A glutamate sits on one strand of the target, a DUF5659 domain-containing protein from Bacteria candidate phyla, near a tyrosine and a leucine on another. The binder is a nanobody. All structures and binding effects here are a model's plausible guesses, not measurements.

Target: MTITMKQQELNTDYYLTSDLAIATALSLWQPIEEINKSNPRKAVFVFKKNKQLNELVEAYFRNELTVSPQTYFNQLRTIKSRLYSEDQT

Starting nanobody: EVQLQASGGGLVQPGGSLRLSCAASGIDIGDYIMSWYRQAPGKQREVVATILFSGSTKYQDSVEGRFTISRDMAKNTVYLQMNSLKPEDTAVYFCNALRYRRGIEEYWGQGTQVTVSS

Backbone model:
């Protein structure tokens, strides 16, 4: 049985997204549990769901989430650096 | 067709052990976050253990140190080793596969009953 739906309609304990913008925003409050790069063209970011994460996701899509521009940009650069340099183990 | 076949449940005394198996077909479990959930009568379904894409594992606080999730890629099977079982572990246990591609892709197995009773 296959379910292809919006993530918040599923009863899961993880929030998964390939959207770098929301992943960057969420990561200001909650850790990225894992970045899956099995598809080299499209990383998938894994977050553990909790009340705060759910509220952040809702605020983001309602265009009500606010962040410091410098903080957001710095985090975005950090995450992009991780995406392109994760081969250096 | 994707199927997750959970098995290995049963009746066990407190302090005992069981090993649950979730045999997958139609998917490669290495491409999914695999989890075990449980649901006791009248309670909400809750995640018990998860193995992430990398093989990293996460556990509910109440089972950490007692339960171990693992996977065997060659058999395409996920396991839950349950030790030091308590009556509060009594529930139907379900396996779950989760990934993201063009949206969330999620599959559930049928449950296997675990009963811990003297």
């Amino acid at each position: 049985m296959t379910i292809t739906m919006k993530q918040q309609e599923l009863n899961t304990d993880y929030y998964l997204t390939s959207d770098l913008a929301i992943a960057t925003a969420l990561s200001l409050w909650q850790p990225i549990e894992e970045i899956n790069k099995s598809n080299p063209r499209k990383a998938v970011f894994v977050f553990k769901k909790n009340k705060q994460l759910n509220e952040l996701v809702e605020a983001y899509f309602r265009n009500e989430l606010t962040v410091s521009p410098q903080t957001y940009f710095n985090q975005l650069r950090t995450i992009k650096s991780r995406l392109y340099s994760e081969d250096q183990t | 067709e994707v199927q997750l076949q959970a098995s290995g449940g049963g009746l066990v005394q407190p302090g005992g052990s069981l090993r649950l198996s979730c045999a997958a077909s139609g998917i490669d479990i290495g491409d999914y976050i695999m989890s075990w959930y449980r649901q006791a009568p009248g309670k909400q379904r809750e995640v018990v253990a998860t193995i992430l894409f990398s093989g990293s594992t996460k556990y509910q606080d109440s089972v950490e140190g007692r339960f171990t999730i693992s996977r065997d890629m060659a058999k395409n099977t996920v396991y839950l080793q349950m030790n030091s079982l308590k009556p509060e572990d009594t529930a139907v246990y379900f396996c779950n596969a989760l990934r993201y591609r063009r949206g969330i892709e999620e599959y559930w197995g049928q449950g296997t009953q675990v009963t811990v009773s003297s």

Numbering runs sequentially along each chain, without an antibody scheme. Every mutation is in the binder, and each trial is compared with the incumbent, the best design so far.

## Trial 1: Position 98

Q: What does L98Y do in CDR3?

A: Predicted affinity falls. Leu98 rests against target Thr12 and Leu16. Tyrosine keeps Leu16 and hydrogen-bonds to the backbone of target Tyr14, but leaves Thr12, and the pose shifts. The larger ring may fit poorly despite its new bond.

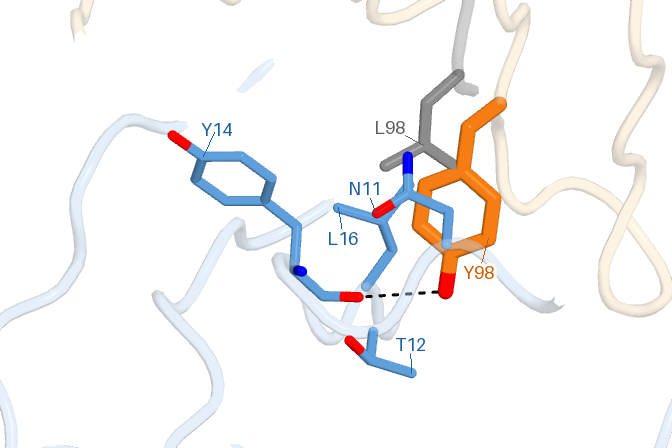
L98Y near target Thr12, Tyr14 and Leu16, with the old side chain gray, the new one orange and target residues blue. The close-ups each come from a single predicted structure, whose polar contacts are dashed; the description keeps to bonds found in a majority of the models.

## Trial 2: Position 54

Q: How does S54P fare in CDR2?

A: It is predicted to bind far worse. Ser54 hydrogen-bonds to target Glu34 through both backbone and side chain. Proline has neither an amide hydrogen nor a hydroxyl, which may explain why no reliable pose emerges.

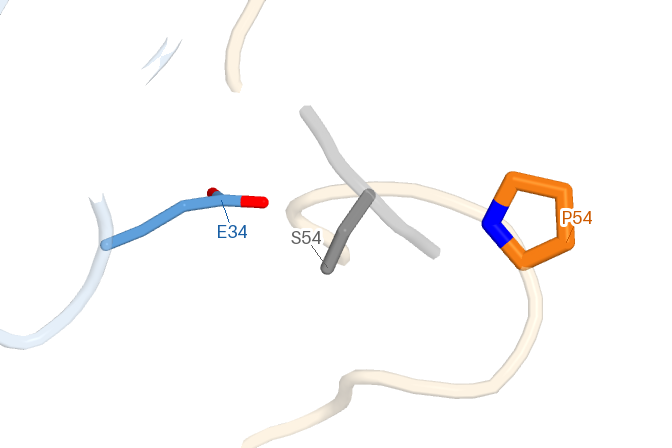
S54P laid onto the earlier pose, beside target Glu34.

## Trial 3: Positions 54 and 101

Q: What happens with S54K plus R101E in CDR3?

A: Binding is less likely, by the model. Lys54 keeps the backbone bond to target Glu34 and forms a salt bridge with target Glu86, but loses serine's side-chain bond. Glu101 retains arginine's backbone bond to target Lys42. The pose shifts, parting binder Tyr37 from target Asp13. Neither mutation can be blamed alone.

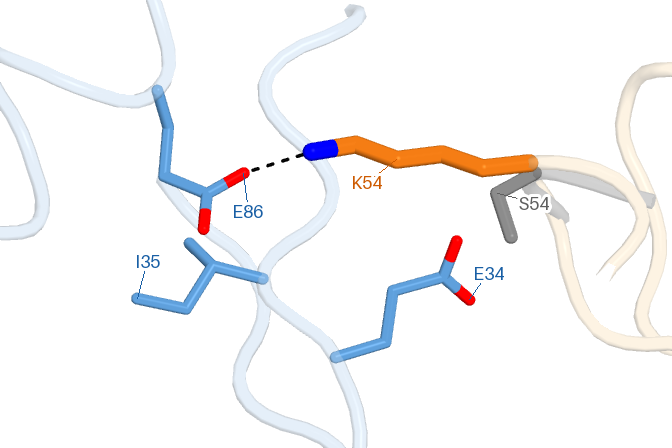
S54K with target Glu34, Ile35 and Glu86.

## Trial 4: Position 52

Q: Does L52I, a swap of isomers in CDR2, matter?

A: Predicted affinity falls sharply. Leu52 lies against target Tyr14 and Glu34, whereas the isoleucine variant cannot be placed with confidence. The two are similarly hydrophobic, so shape probably matters here.

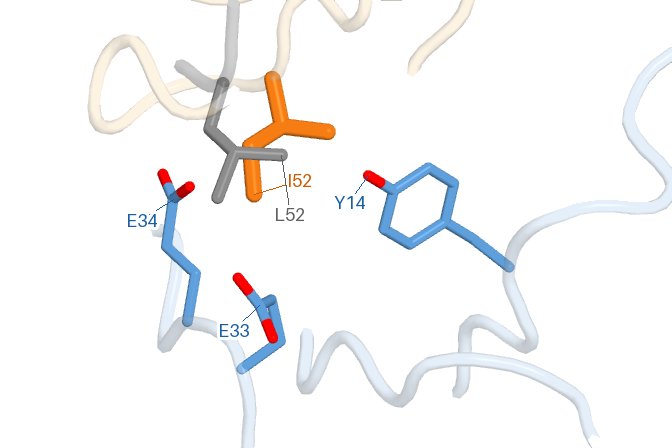
L52I near target Tyr14, Glu33 and Glu34.

## Trial 5: Position 53

Q: What follows from F53S in CDR2?

A: The model makes binding far less likely. Phe53 covers target Leu16, Glu34, Asn36 and Val46, and its backbone bonds to Glu34. Serine yields no dependable pose, presumably being too small and polar to cover that patch.

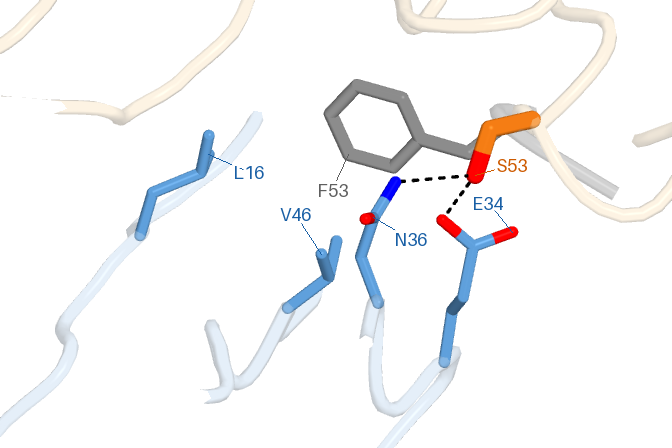
F53S with target Leu16, Glu34, Asn36 and Val46.

## Trial 6: Positions 58 and 100

Q: How do K58R in CDR2 and Y100L in CDR3 fare together?

A: Predicted affinity rises, and this becomes the incumbent. Arg58 keeps lysine's salt bridge to target Glu33 and also bonds to that residue's backbone, as its forked guanidinium group allows. Leu100 preserves tyrosine's contacts with target Leu16, Thr17 and Ser18 and adds hydrophobic Val44. As the pose shifts, binder Trp108 meets target Asn11 and binder Tyr37 leaves target Asp13. Either mutation could supply the gain.

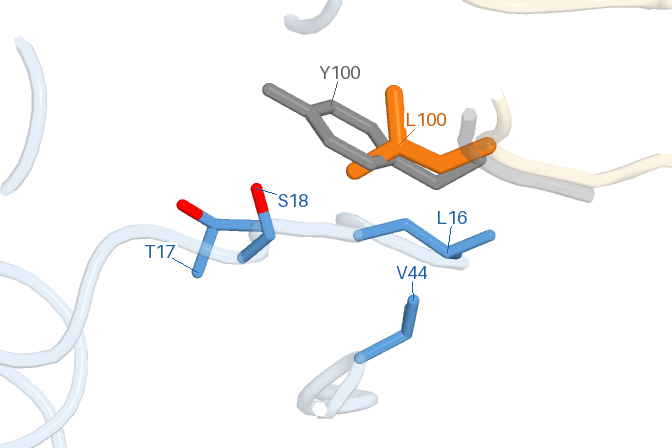
Y100L with target Leu16, Thr17, Ser18 and Val44.

## Trial 7: Positions 52 and 99

Q: What about L52S with R99M in CDR3?

A: The pair is predicted to bind much worse. No trustworthy pose results. Arg99 only grazes target Leu16, so losing Leu52's packing on target Tyr14 and Glu34 is the likelier cause, though it is not isolated.

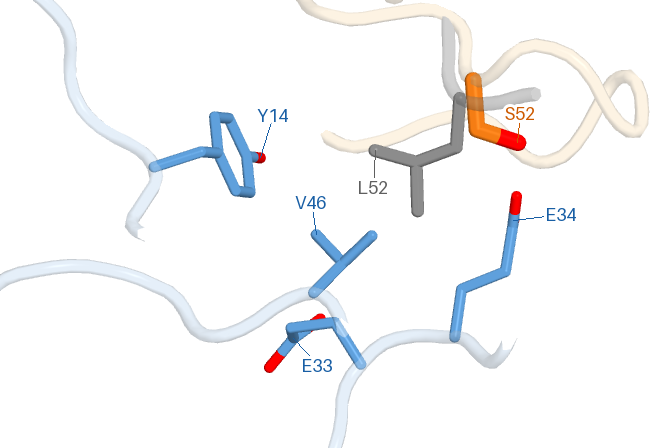
L52S laid onto the earlier pose, near target Tyr14, Glu33, Glu34 and Val46.

## Trial 8: Positions 54 and 101

Q: Where do S54I and R101N lead?

A: Predicted affinity drops. The backbone bonds to target Glu34 and Lys42 survive, but Ile54 merely leans on Glu34 where serine's side chain bonded to it. The missing hydroxyl is a plausible cause, although Asn101 may contribute.

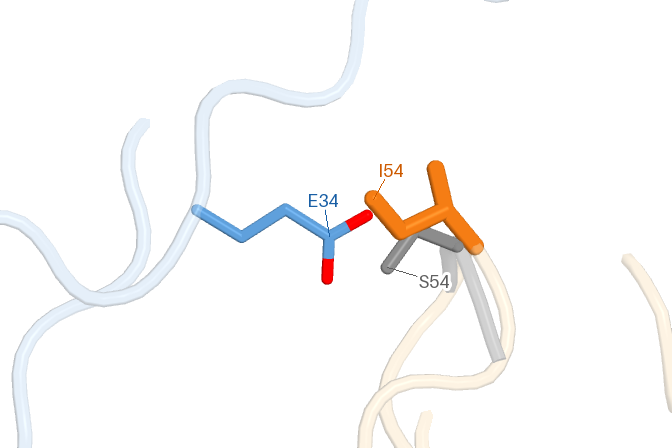
S54I beside target Glu34.

## Trial 9: Position 54

Q: What does S54V do alone?

A: It is far less likely to bind, by the model. Valine keeps the backbone bond and touches target Glu34, while binder Ile104 loses target Gln7. A nonpolar group apparently cannot replace a hydroxyl beside this carboxylate.

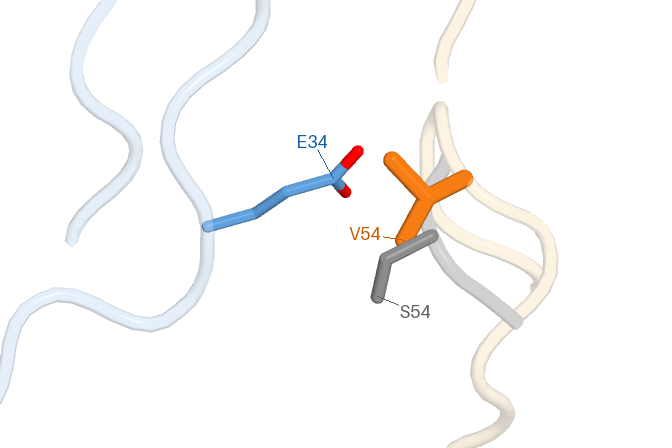
S54V beside target Glu34.

## Trial 10: Positions 54 and 99

Q: How does S54Q fare with R99D?

A: Predicted affinity falls steeply. The model finds no convincing pose. Glutamine can donate hydrogen bonds but may be too long to meet target Glu34 as serine does. The charge reversal at binder position 99 could also matter.

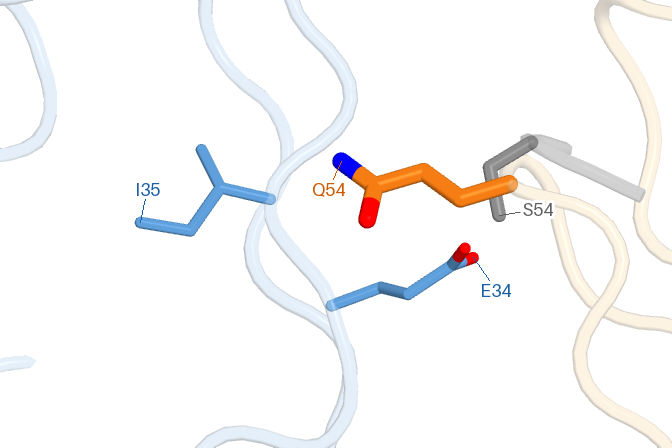
S54Q near target Glu34 and Ile35.

## Trial 11: Position 52

Q: What is the effect of L52K?

A: The variant is predicted to bind far worse. Although acidic target residues lie nearby, no reliable pose forms. A flexible, charged chain probably cannot reproduce leucine's fit against target Tyr14 and Glu34.

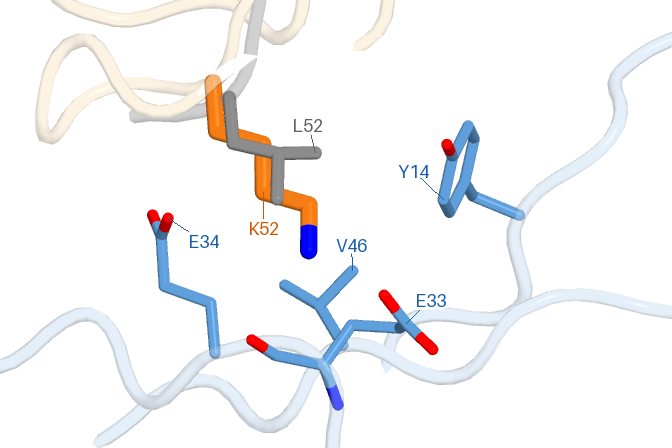
L52K laid onto the earlier pose, near target Tyr14, Glu33, Glu34 and Val46.

## Trial 12: Position 104

Q: What does I104H do in CDR3?

A: Predicted affinity is about unchanged, and the incumbent stays. Ile104 touches target Gln7 and Leu10. Histidine instead meets target Tyr15 and Leu16, bonding to the latter's backbone. The exchange seems to be an even one.

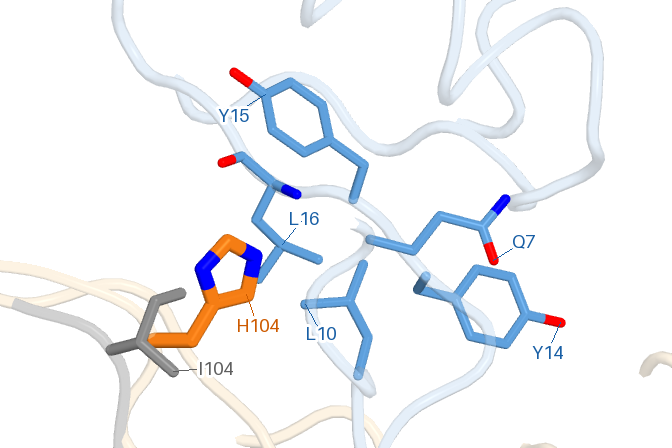
I104H with target Gln7, Leu10, Tyr14, Tyr15 and Leu16.

## Trial 13: Position 52

Q: How does L52M compare?

A: Binding becomes much less likely, by the model. Methionine touches target Tyr14 and Glu34 just as leucine does, though binder Ile104 loses target Gln7. These contacts hardly explain so large a fall.

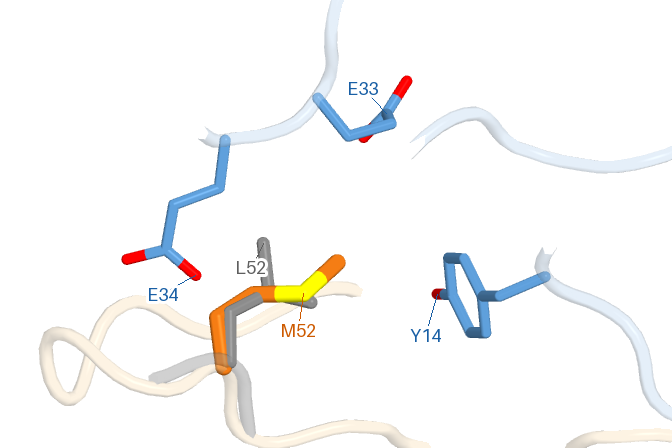
L52M near target Tyr14, Glu33 and Glu34, with the old binder laid onto the new pose.

## Trial 14: Positions 50 and 101

Q: What comes of T50S in CDR2 with R101Y?

A: The pair is predicted to bind better and becomes the incumbent. Ser50 keeps threonine's packing on target Tyr14 and adds a hydrogen bond to it. Tyr101 gives up the backbone bond to target Lys42 and makes no lasting contact, so that bond looks dispensable. Target Leu16 trades binder Ile33 for Ile104, and binder Tyr37 reaches target Thr12. The credit cannot be divided between the mutations.

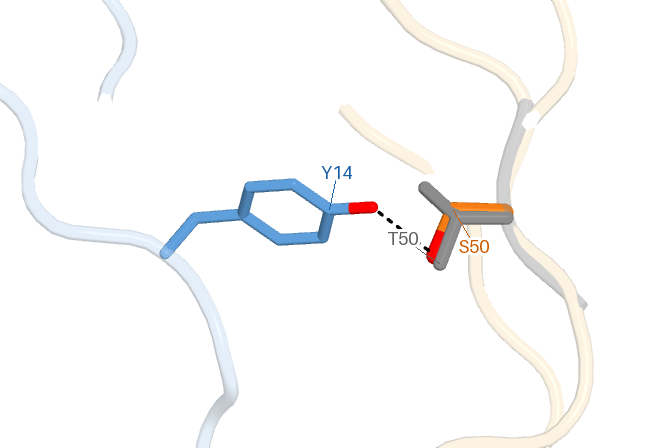
T50S beside target Tyr14.

## Trial 15: Positions 52 and 98

Q: What do L52Y and L98F do together?

A: Predicted affinity plunges. Aromatic rings replace the leucines that meet target Tyr14 and Glu34, and Thr12 and Leu16, respectively, and no credible pose remains. Both positions have already resisted change, so either ring could be responsible.

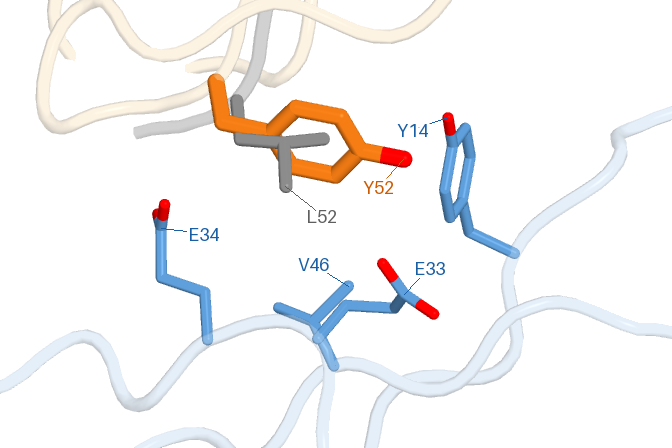
L52Y laid onto the earlier pose, near target Tyr14, Glu33, Glu34 and Val46.

## Trial 16: Position 106

Q: What happens with E106L in CDR3?

A: The design is predicted to bind better and becomes the incumbent. Glu106 touches target Leu10 and Thr12 without a salt bridge. Leucine keeps Thr12, and backbone-to-backbone hydrogen bonds now join binder Leu106 to target Met1 and binder Ile104 to target Ile3, while binder Ser50 loses its bond to target Tyr14. Removing an unpaired charge may let CDR3 settle along the target's N-terminus.

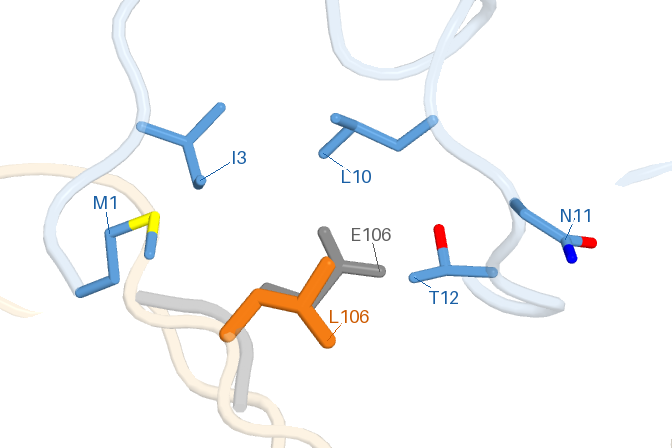
E106L with target Met1, Ile3, Leu10, Asn11 and Thr12.

## What the target wants

The best design carries T50S, K58R, Y100L, R101Y and E106L. It is predicted to bind far better than the start, with a confidently modelled interface.

Final nanobody: EVQLQASGGGLVQPGGSLRLSCAASGIDIGDYIMSWYRQAPGKQREVVASILFSGSTRYQDSVEGRFTISRDMAKNTVYLQMNSLKPEDTAVYFCNALRLYRGIELYWGQGTQVTVSS

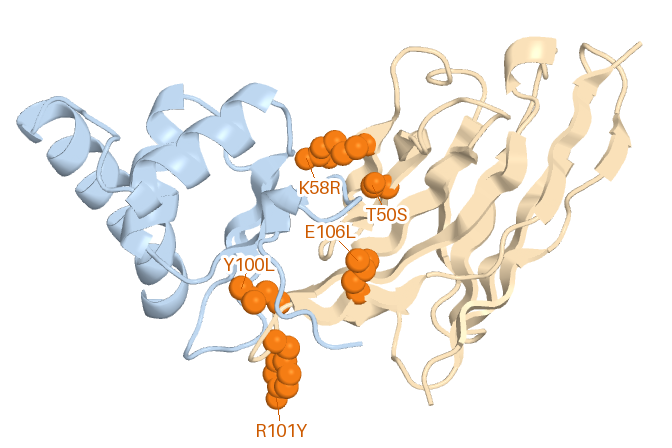
The final complex, with the target pale blue, the binder pale orange and side chains that differ from the start as orange spheres.

In the binder's CDR2, the predictions favor leucine at 52 against target Tyr14 and Glu34, a phenylalanine ring at 53 over Glu34, Asn36 and Val46, and serine's small hydroxyl at 54 for Glu34. Serine at 50 beside target Tyr14 and arginine at 58 for target Glu33 also suit, though each arrives with another mutation.

In CDR3, they favor leucines at 98 and 100 around target Leu16, and at 106 against target Thr12, with the loop's backbone paired to the target's N-terminus. Position 104 accepts isoleucine or histidine, and 101 needs no steady contact. The changes to avoid, by the model, are replacing Leu52 or Ser54, even conservatively, shrinking Phe53 to serine, and putting an aromatic ring at 98.